The target is a UPF0033 domain-containing protein from Bacillota, or possibly one domain of it.

Target sequence: MNKRFIDCLGEMCPIPVIKAEEEFKKLNPGESFVLETDHSCAPLFIKKQLKKYKCKIKVKEVDFGIWQVTVEKC

Starting antibody Fv: VH: QVQLVQSGAEVKKPGASVKVSCKASGYNFLSSLMNWMRQAPGQGLEWMGWIYPKLGLETYADKFQGRVTFTLDTSISTAYMELSRLRSDDTAVYYCARIGDFEIPEFYWGQGTLVTVSS VL: DVVMTQSPLSLPVTLGQPASISCRSSQSLLKSKGNNRLHWYLQKPGQSPQLLIYLASNRASGVPDRFSGSGSGTDFTLKISRVEAEDVGVYYCMQTVTATYTFGQGTKLEIK

Modelled complex:
């Protein structure tokens, strides 16, 4: 199972959301990616934007002010 | 060339709402951040929020959360800002302002819309 | 929202003299890749604000080299090496470190 990593540290919204949706469209069912961001709005906006797709989204704060958003296509 | 043309001046009573339009041309409306700002007479700039038209993502300053709403009509490249429950201290010139580059925040400004709130 | 505090709020300057404006933020504007998301704008009388400095220290296109920006983290400075008559107006710092942008209160530069 391939898991891709998208480095969005230092990138302000809406950039992480744009990258997340672009990467999601490339996935096959069962594939996933992890996006890392230091903008707290990005996990919420990614959830909002990808809500229209069949996917699983997990958010984890991996360091102070740094979040990883894992997205799996269903 | 980038142009932002706003609706005309408005006079409102306290408690009413106002909706300002901003028609854009000369750039990719969907892929640019549209900001809304205001400047009361003799006062500094206040950022009210932005909307990203392609995704419909929006964010509001804490001061305006719950009173301001951004909407779009993408078929005519137009953004709208509605401010409700107006007070006299909402008297200001309201601006739309476009950013095309997220790293270099150079704003392209509309001409402004004077909103006067008085009883 | 991040609070941006400028000083002074009023800055009378003699033509040809240097000027310095301070901006302080309530949280660090330094992001993971080493840039500070702090920008400076000038609003000349009767005009829309124009970008002077972006990412703390980079001059925007067409901005004279007498303008310079410095600082990191929470403390930033805009300097004008020799004030000219065209420099009058209100200067703002503005942060884009969060999704909710914030301007400072403004510094009115006047020729005395």
């Amino acid at each position: 199972m391939n898991k891709r990593f998208i480095d969005c540290l230092g990138e302000m919204c809406p950039i992480p959301v744009i990258k997340a949706e672009e990467e999601f469209k490339k996935l096959n069912p069962g594939e996933s990616f992890v996006l890392e961001t230091d903008h707290s709005c990005a996990p919420l906006f990614i959830k909002k934007q990808l809500k229209k797709y069949k996917c699983k989204i997990k958010v984890k704060e991996v360091d102070f002010g740094i979040w990883q958003v894992t997205v799996e296509k269903c | 060339q980038v142009q932002l043309v706003q609706s005309g001046a408005e006079v409102k009573k306290p408690g009413a709402s106002v909706k300002v339009s901003c028609k854009a041309s000369g750039y990719n409306f969907l892929s640019s951040l549209m900001n809304w700002m205001r400047q009361a007479p003799g006062q500094g700039l206040e950022w009210m929020g932005w909307i990203y038209p392609k995704l419909g993502l929006e964010t509001y300053a804490d001061k305006f959360q719950g009173r301001v709403t951004f909407t779009l009509d993408t078929s005519i490249s137009t953004a709208y800002m509605e401010l409700s429950r107006l007070r006299s201290d909402d008297t200001a010139v309201y601006y739309c302002a476009r950013i095309g580059d997220f790293e270099i925040p150079e704003f392209y400004w509309g001409q402004g819309t004077l909103v006067t709130v008085s009883s | 929202d991040v609070v941006m505090t400028q000083s002074p709020l009023s800055l009378p300057v003699t033509l040809g003299q240097p000027a310095s404006i301070s901006c302080r933020s309530s949280q660090s504007l330094l992001k993971s890749k080493g840039n500070n998301r702090l920008h400076w704008y000038l609003q000349k009388p009767g005009q829309s604000p124009q970008l002077l400095i972006y990412l703390a220290s980079n001059r925007a296109s067409g901005v004279p080299d007498r303008f310079s920006g410095s600082g990191s983290g929470t403390d930033f400075t805009l300097k004008i090496s020799r004030v000219e008559a065209e420099d009058v107006g209100v200067y703002y710092c503005m942060q884009t470190v969060t999704a909710t942008y914030t301007f400072g209160q403004g510094t009115k530069l006047e020729i005395k």

The site combines a largely hydrophobic patch, formed by M12, P14 and the helical residues I15, V17, I18 and F45, with a more polar edge around D7, G10, D38 and H39. Target residues carry no prefix, while H: and L: mark the antibody's heavy and light chains, each numbered sequentially. All structures are computer models, and all effects on binding are predicted from them rather than measured.

L:T96, in CDR-L3, only grazes M12 and H39. What does L:T96S do? The variant ranks about the same, so the parent sequence, meaning the best design so far, stays. Serine still grazes H39, while H:L33 gains contact with M12 and L:S32 loses it with L9. The threonine methyl group seems to matter little.

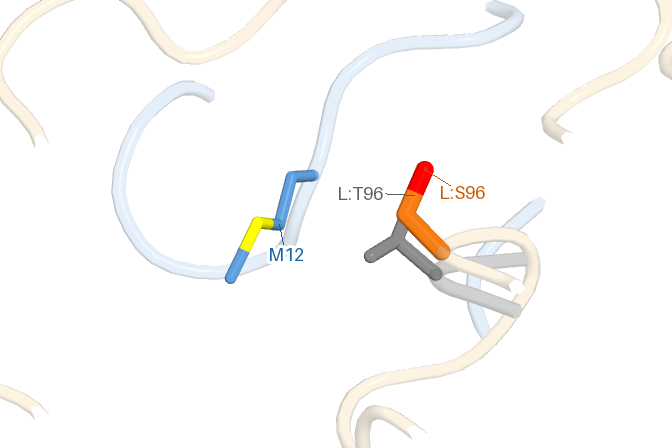
L:T96S is shown beside M12, with the old side chain gray, the new one orange and the target blue. The close-ups each come from a single predicted structure, whose polar contacts are dashed; only those that persist from model to model count as bonds in the text.

Nearby, L:Y101 brushes M12. How does L:Y101S fare? The ranking hardly moves, and the change is left behind. Serine makes no lasting target contact, suggesting that the ring contributes little in this parent.

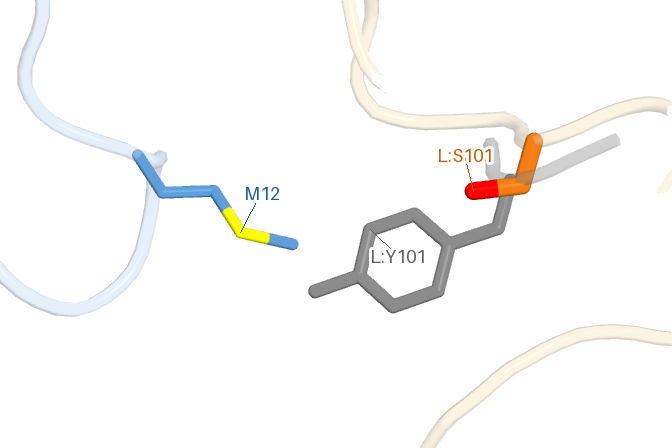
L:Y101S is shown beside M12.

In CDR-L1, L:K31 hydrogen-bonds to the D38 backbone and lies against D38 and H39. What follows from L:K31G? It ranks lower, and lysine stays. The model cannot place this variant reliably, but glycine has no side chain to make those contacts and may also loosen the loop.

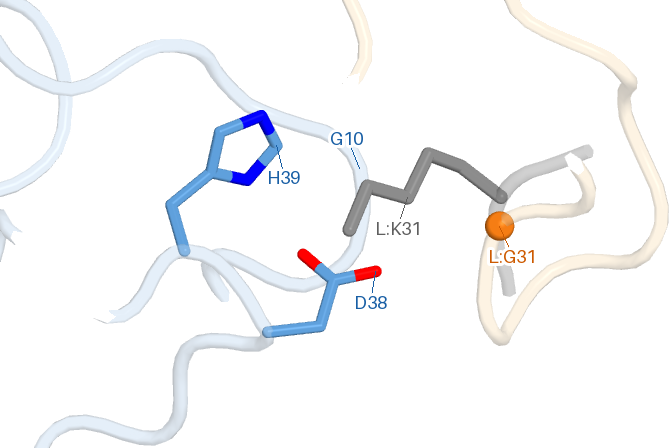
L:K31G is shown with G10, D38 and H39.

H:Y52, in CDR-H2, rests on P14 and I18, while L:S32, in CDR-L1, touches L9 and hydrogen-bonds to D38 through backbone and side chain. What if H:Y52H and L:S32T come together? The pair ranks far worse and is dropped. No dependable pose emerges. Histidine may cover the hydrophobic patch poorly, or threonine may crowd D38, but this trial cannot separate the two.

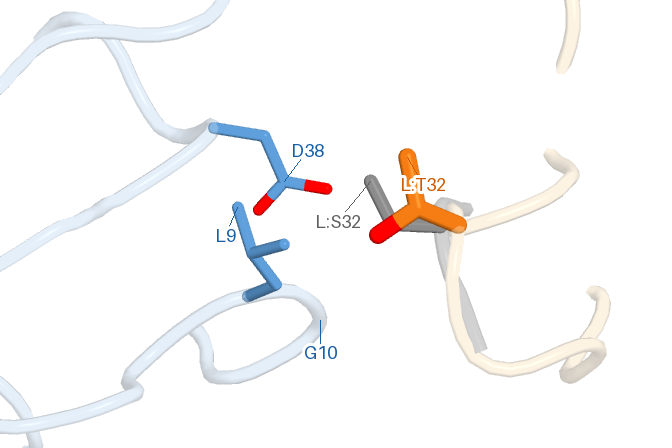
L:S32T is overlaid on the parent's pose, with L9, G10 and D38.

H:L55, in CDR-H2, sits against V17 and Q49. Does H:L55I make a difference? It ranks about level and is not kept. Isoleucine, similar in size, reaches the same residues. Elsewhere, the L:S32 contact with L9 and the L:V97 backbone hydrogen bond to H39 disappear without evident cost.

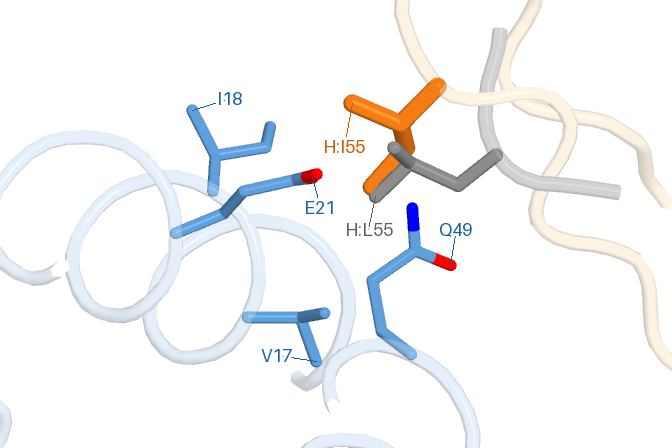
H:L55I is shown with V17, I18, E21 and Q49.

Its neighbor H:G56 has no consistent contact with the target. What comes of H:G56R? The ranking is essentially unchanged, and glycine stays. Arginine finds no partner either, probably because this position lies outside the interface.

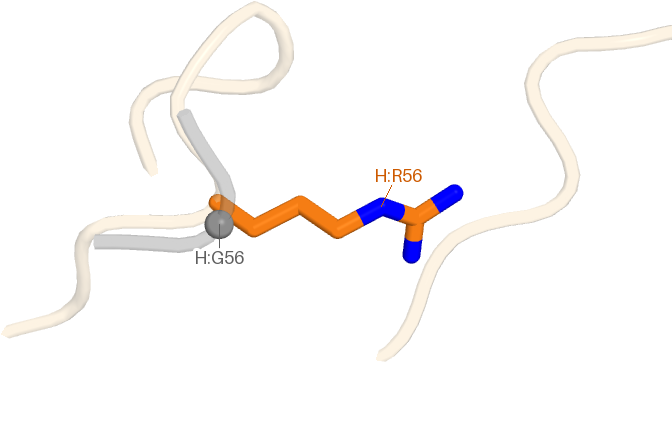
H:G56R is shown with no target residue near enough to draw.

How does H:L55F compare with the leucine resting on V17 and Q49? The modelled interface improves, and this variant becomes the parent sequence. Phenylalanine keeps both contacts and also reaches I18 and E21. Its broad ring probably covers helical surface that leucine and isoleucine span less well.

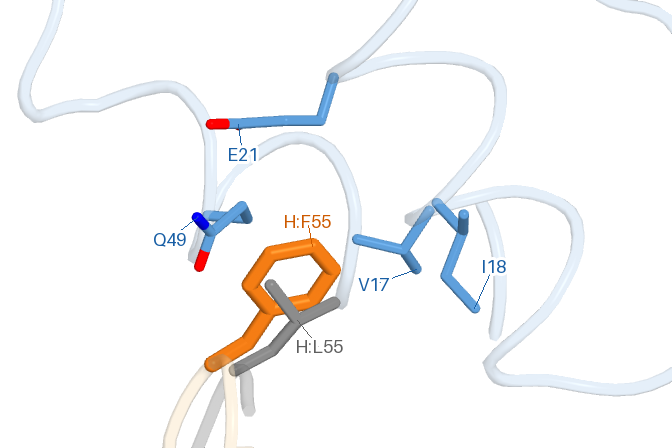
H:L55F is shown with V17, I18, E21 and Q49.

L:T98, in CDR-L3, makes no regular target contact. What is the effect of L:T98N? The variant holds roughly the same rank, so the parent sequence stands. Asparagine skims H39 and S40, apparently too lightly to matter.

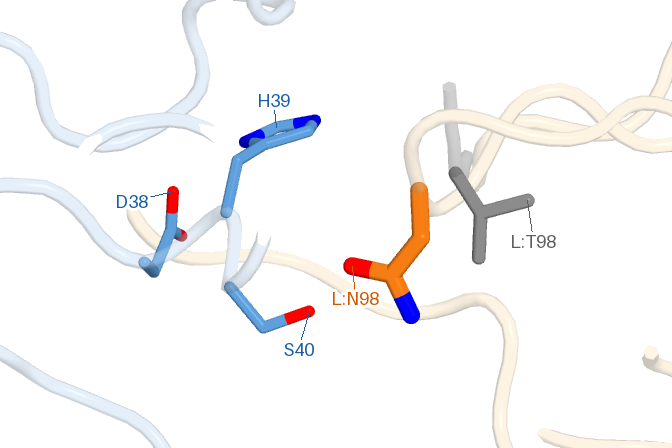
L:T98N is shown with D38, H39 and S40.

In CDR-H1, H:L33 presses against P14. Where does H:L33A rank? It ranks far lower, and leucine is retained. The pose is uncertain, but alanine's short side chain plausibly leaves a gap beside the nonpolar proline ring.

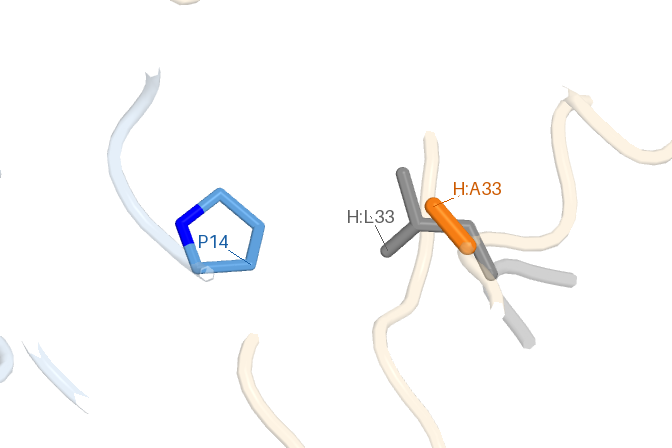
H:L33A is shown beside P14.

What happens when H:L33E replaces that same leucine on P14, while H:E58T alters a CDR-H2 residue that grazes F45? The modelled interface deteriorates sharply, and neither change is kept. There is no reliable pose to inspect. Burying a charge against proline would be costly, which fits a need for hydrophobic bulk here, though H:E58T may share the blame.

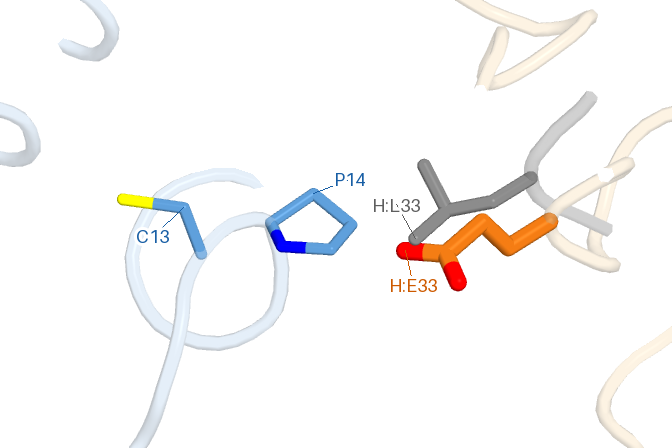
H:L33E is shown with C13 and P14.

H:W50, in CDR-H2, lies against C13 and F45, while L:T98 has no steady partner. How do H:W50M and L:T98N fare together? They rank far worse and are discarded. The variant cannot be placed with confidence. Since L:T98N alone is neutral, the likely cause is losing tryptophan, whose wide, rigid face methionine cannot reproduce.

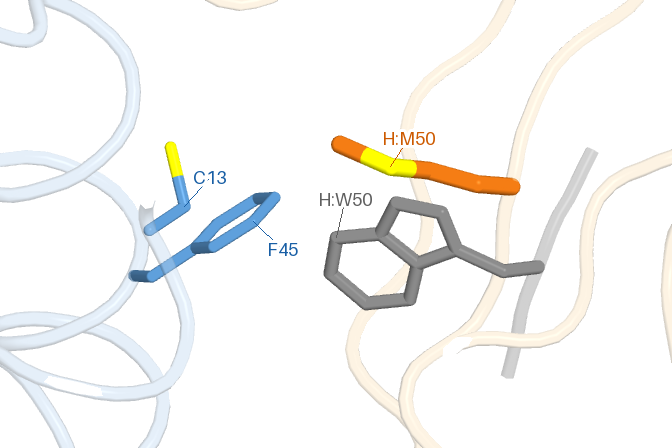
H:W50M is shown with C13 and F45.

L:R37, in CDR-L1, hydrogen-bonds to the G10 backbone. What does L:R37F do alongside L:T98N, at the still unengaged threonine? The combination ranks higher, and both changes enter the parent sequence. Phenylalanine gives up the hydrogen bond and settles against M12 and H39, while asparagine hydrogen-bonds to the backbone and side chain of S40. The neutral result for L:T98N alone points to the ring's packing, although the two changes may cooperate.

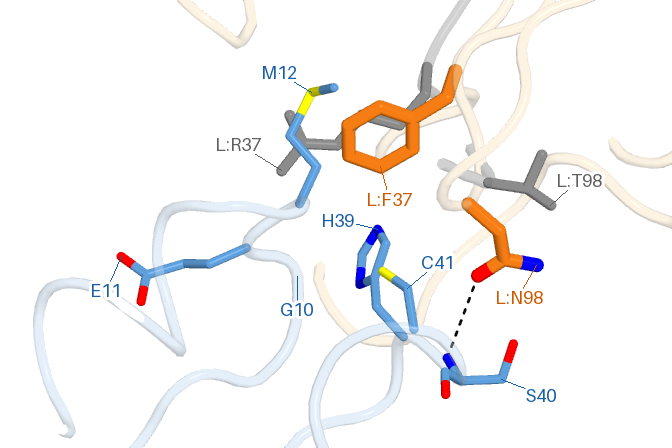
L:R37F and L:T98N are shown with G10, E11, M12, H39, S40 and C41.

With L:F37 now against M12 and H39, what does L:F37S bring? The variant ranks far lower, so phenylalanine remains. Serine has no stable target contact, and seems too short to offer either the ring's packing or arginine's hydrogen bond.

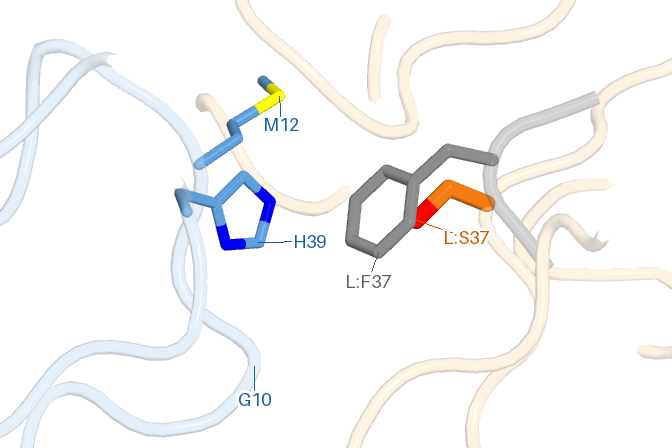
L:F37S is shown with G10, M12 and H39.

H:T59, in CDR-H2, brushes F45, and H:E103, in CDR-H3, brushes G10 and M12. What is the result of H:T59A with H:E103S? The modelled interface deteriorates, and the pair is set aside. Both positions lose touch with the target, and L:N98 loses its bond to the S40 backbone. New contacts from L:S32 to D38 and L:T96 to M12 apparently fail to compensate. Neither change can be singled out.

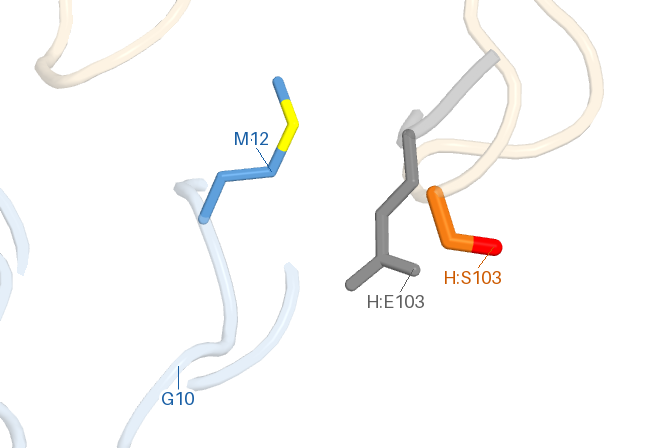
H:E103S is shown with G10 and M12.

L:A99, in CDR-L3, sits against F45 in this parent. How does L:A99M compare? It ranks worse, and alanine stays. Methionine touches C41, L44 and F45, but L:N98 loses its bond to the S40 side chain. The extra bulk may displace the loop, costing more than the added contact returns.

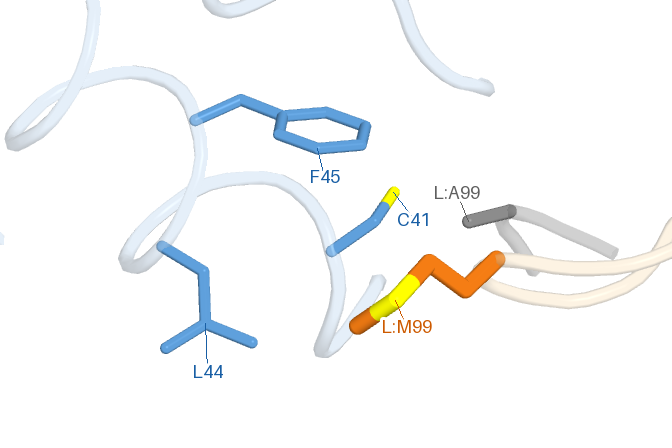
L:A99M is shown with C41, L44 and F45.

L:N35, in CDR-L1, has no persistent contact with the target. What does L:N35K do? This variant ranks better and becomes the parent sequence. Lysine lies along G10 and hydrogen-bonds to its backbone, while L:S32 gains contact with L9. The longer side chain probably supplies the donor that G10 loses when L:R37 is replaced.

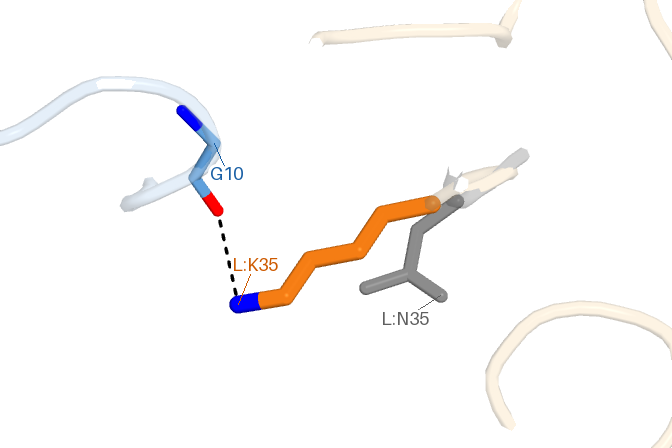
L:N35K is shown beside G10.

In CDR-H2, H:F55 covers V17, I18, E21 and Q49, and H:L57 meets V17, F45 and K48. Where does H:F55L with H:L57I land? It ranks lower, leaving the parent sequence in place. H:L55 lacks the V17 contact and H:I57 lacks K48, although H:W50 gains P14. Reduced helix coverage is a plausible cause and agrees with the earlier advantage of phenylalanine, but the share of H:L57I is unknown.

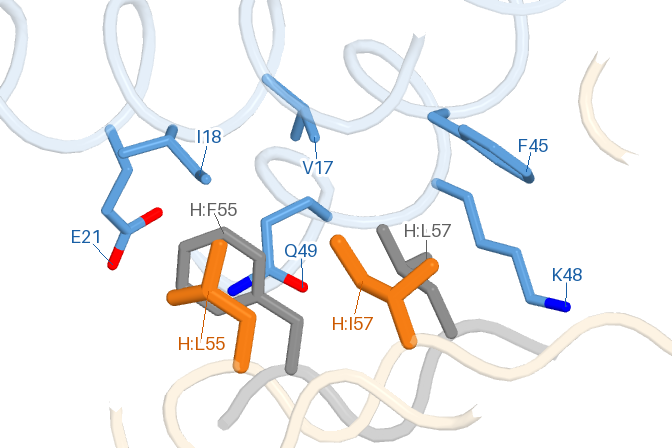
H:F55L and H:L57I are shown with V17, I18, E21, F45, K48 and Q49.

The best design overall carries H:L55F, L:N35K, L:R37F and L:T98N. It ranks far higher than the start, and its interface is predicted with confidence.

Final sequence: VH: QVQLVQSGAEVKKPGASVKVSCKASGYNFLSSLMNWMRQAPGQGLEWMGWIYPKFGLETYADKFQGRVTFTLDTSISTAYMELSRLRSDDTAVYYCARIGDFEIPEFYWGQGTLVTVSS VL: DVVMTQSPLSLPVTLGQPASISCRSSQSLLKSKGKNFLHWYLQKPGQSPQLLIYLASNRASGVPDRFSGSGSGTDFTLKISRVEAEDVGVYYCMQTVNATYTFGQGTKLEIK

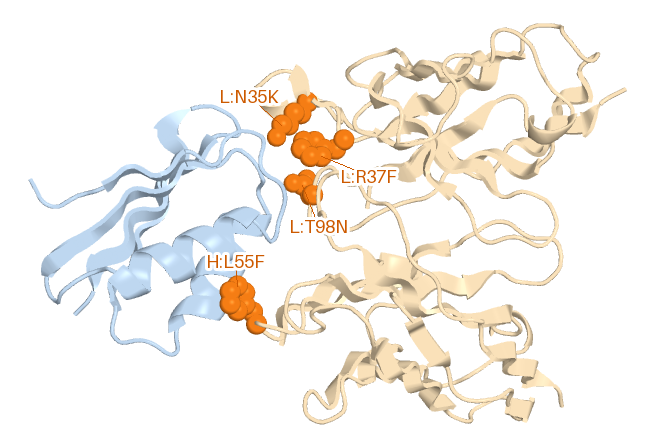
The final complex is shown with the target pale blue, the binder pale orange and the side chains that differ from the start as orange spheres.

Over this target's hydrophobic patch, the predictions favor substantial nonpolar side chains: H:L33 on P14, H:F55 across V17 and I18, L:F37 against M12 and H39, and probably H:W50 on F45. H:Y52, H:L57 and H:F102 complete that cover in the model, though no trial isolates them.

Along the polar edge, they favor long hydrogen-bond donors that reach the target's backbone, with L:K31 at D38 and L:K35 at G10. These are accompanied by hydrogen bonds from L:S32 to D38 and from the L:V97 backbone to H39, and by a salt bridge between L:K33 and D7. The role of L:N98 is less certain, since its bonds to S40 are not among the final model's main contacts.

The predictions disfavor small residues in place of H:L33, L:K31 or L:F37, and probably a charge against P14. They also prefer compact L:A99 to methionine, so added bulk seems useful only where it covers the target without disturbing neighboring hydrogen bonds.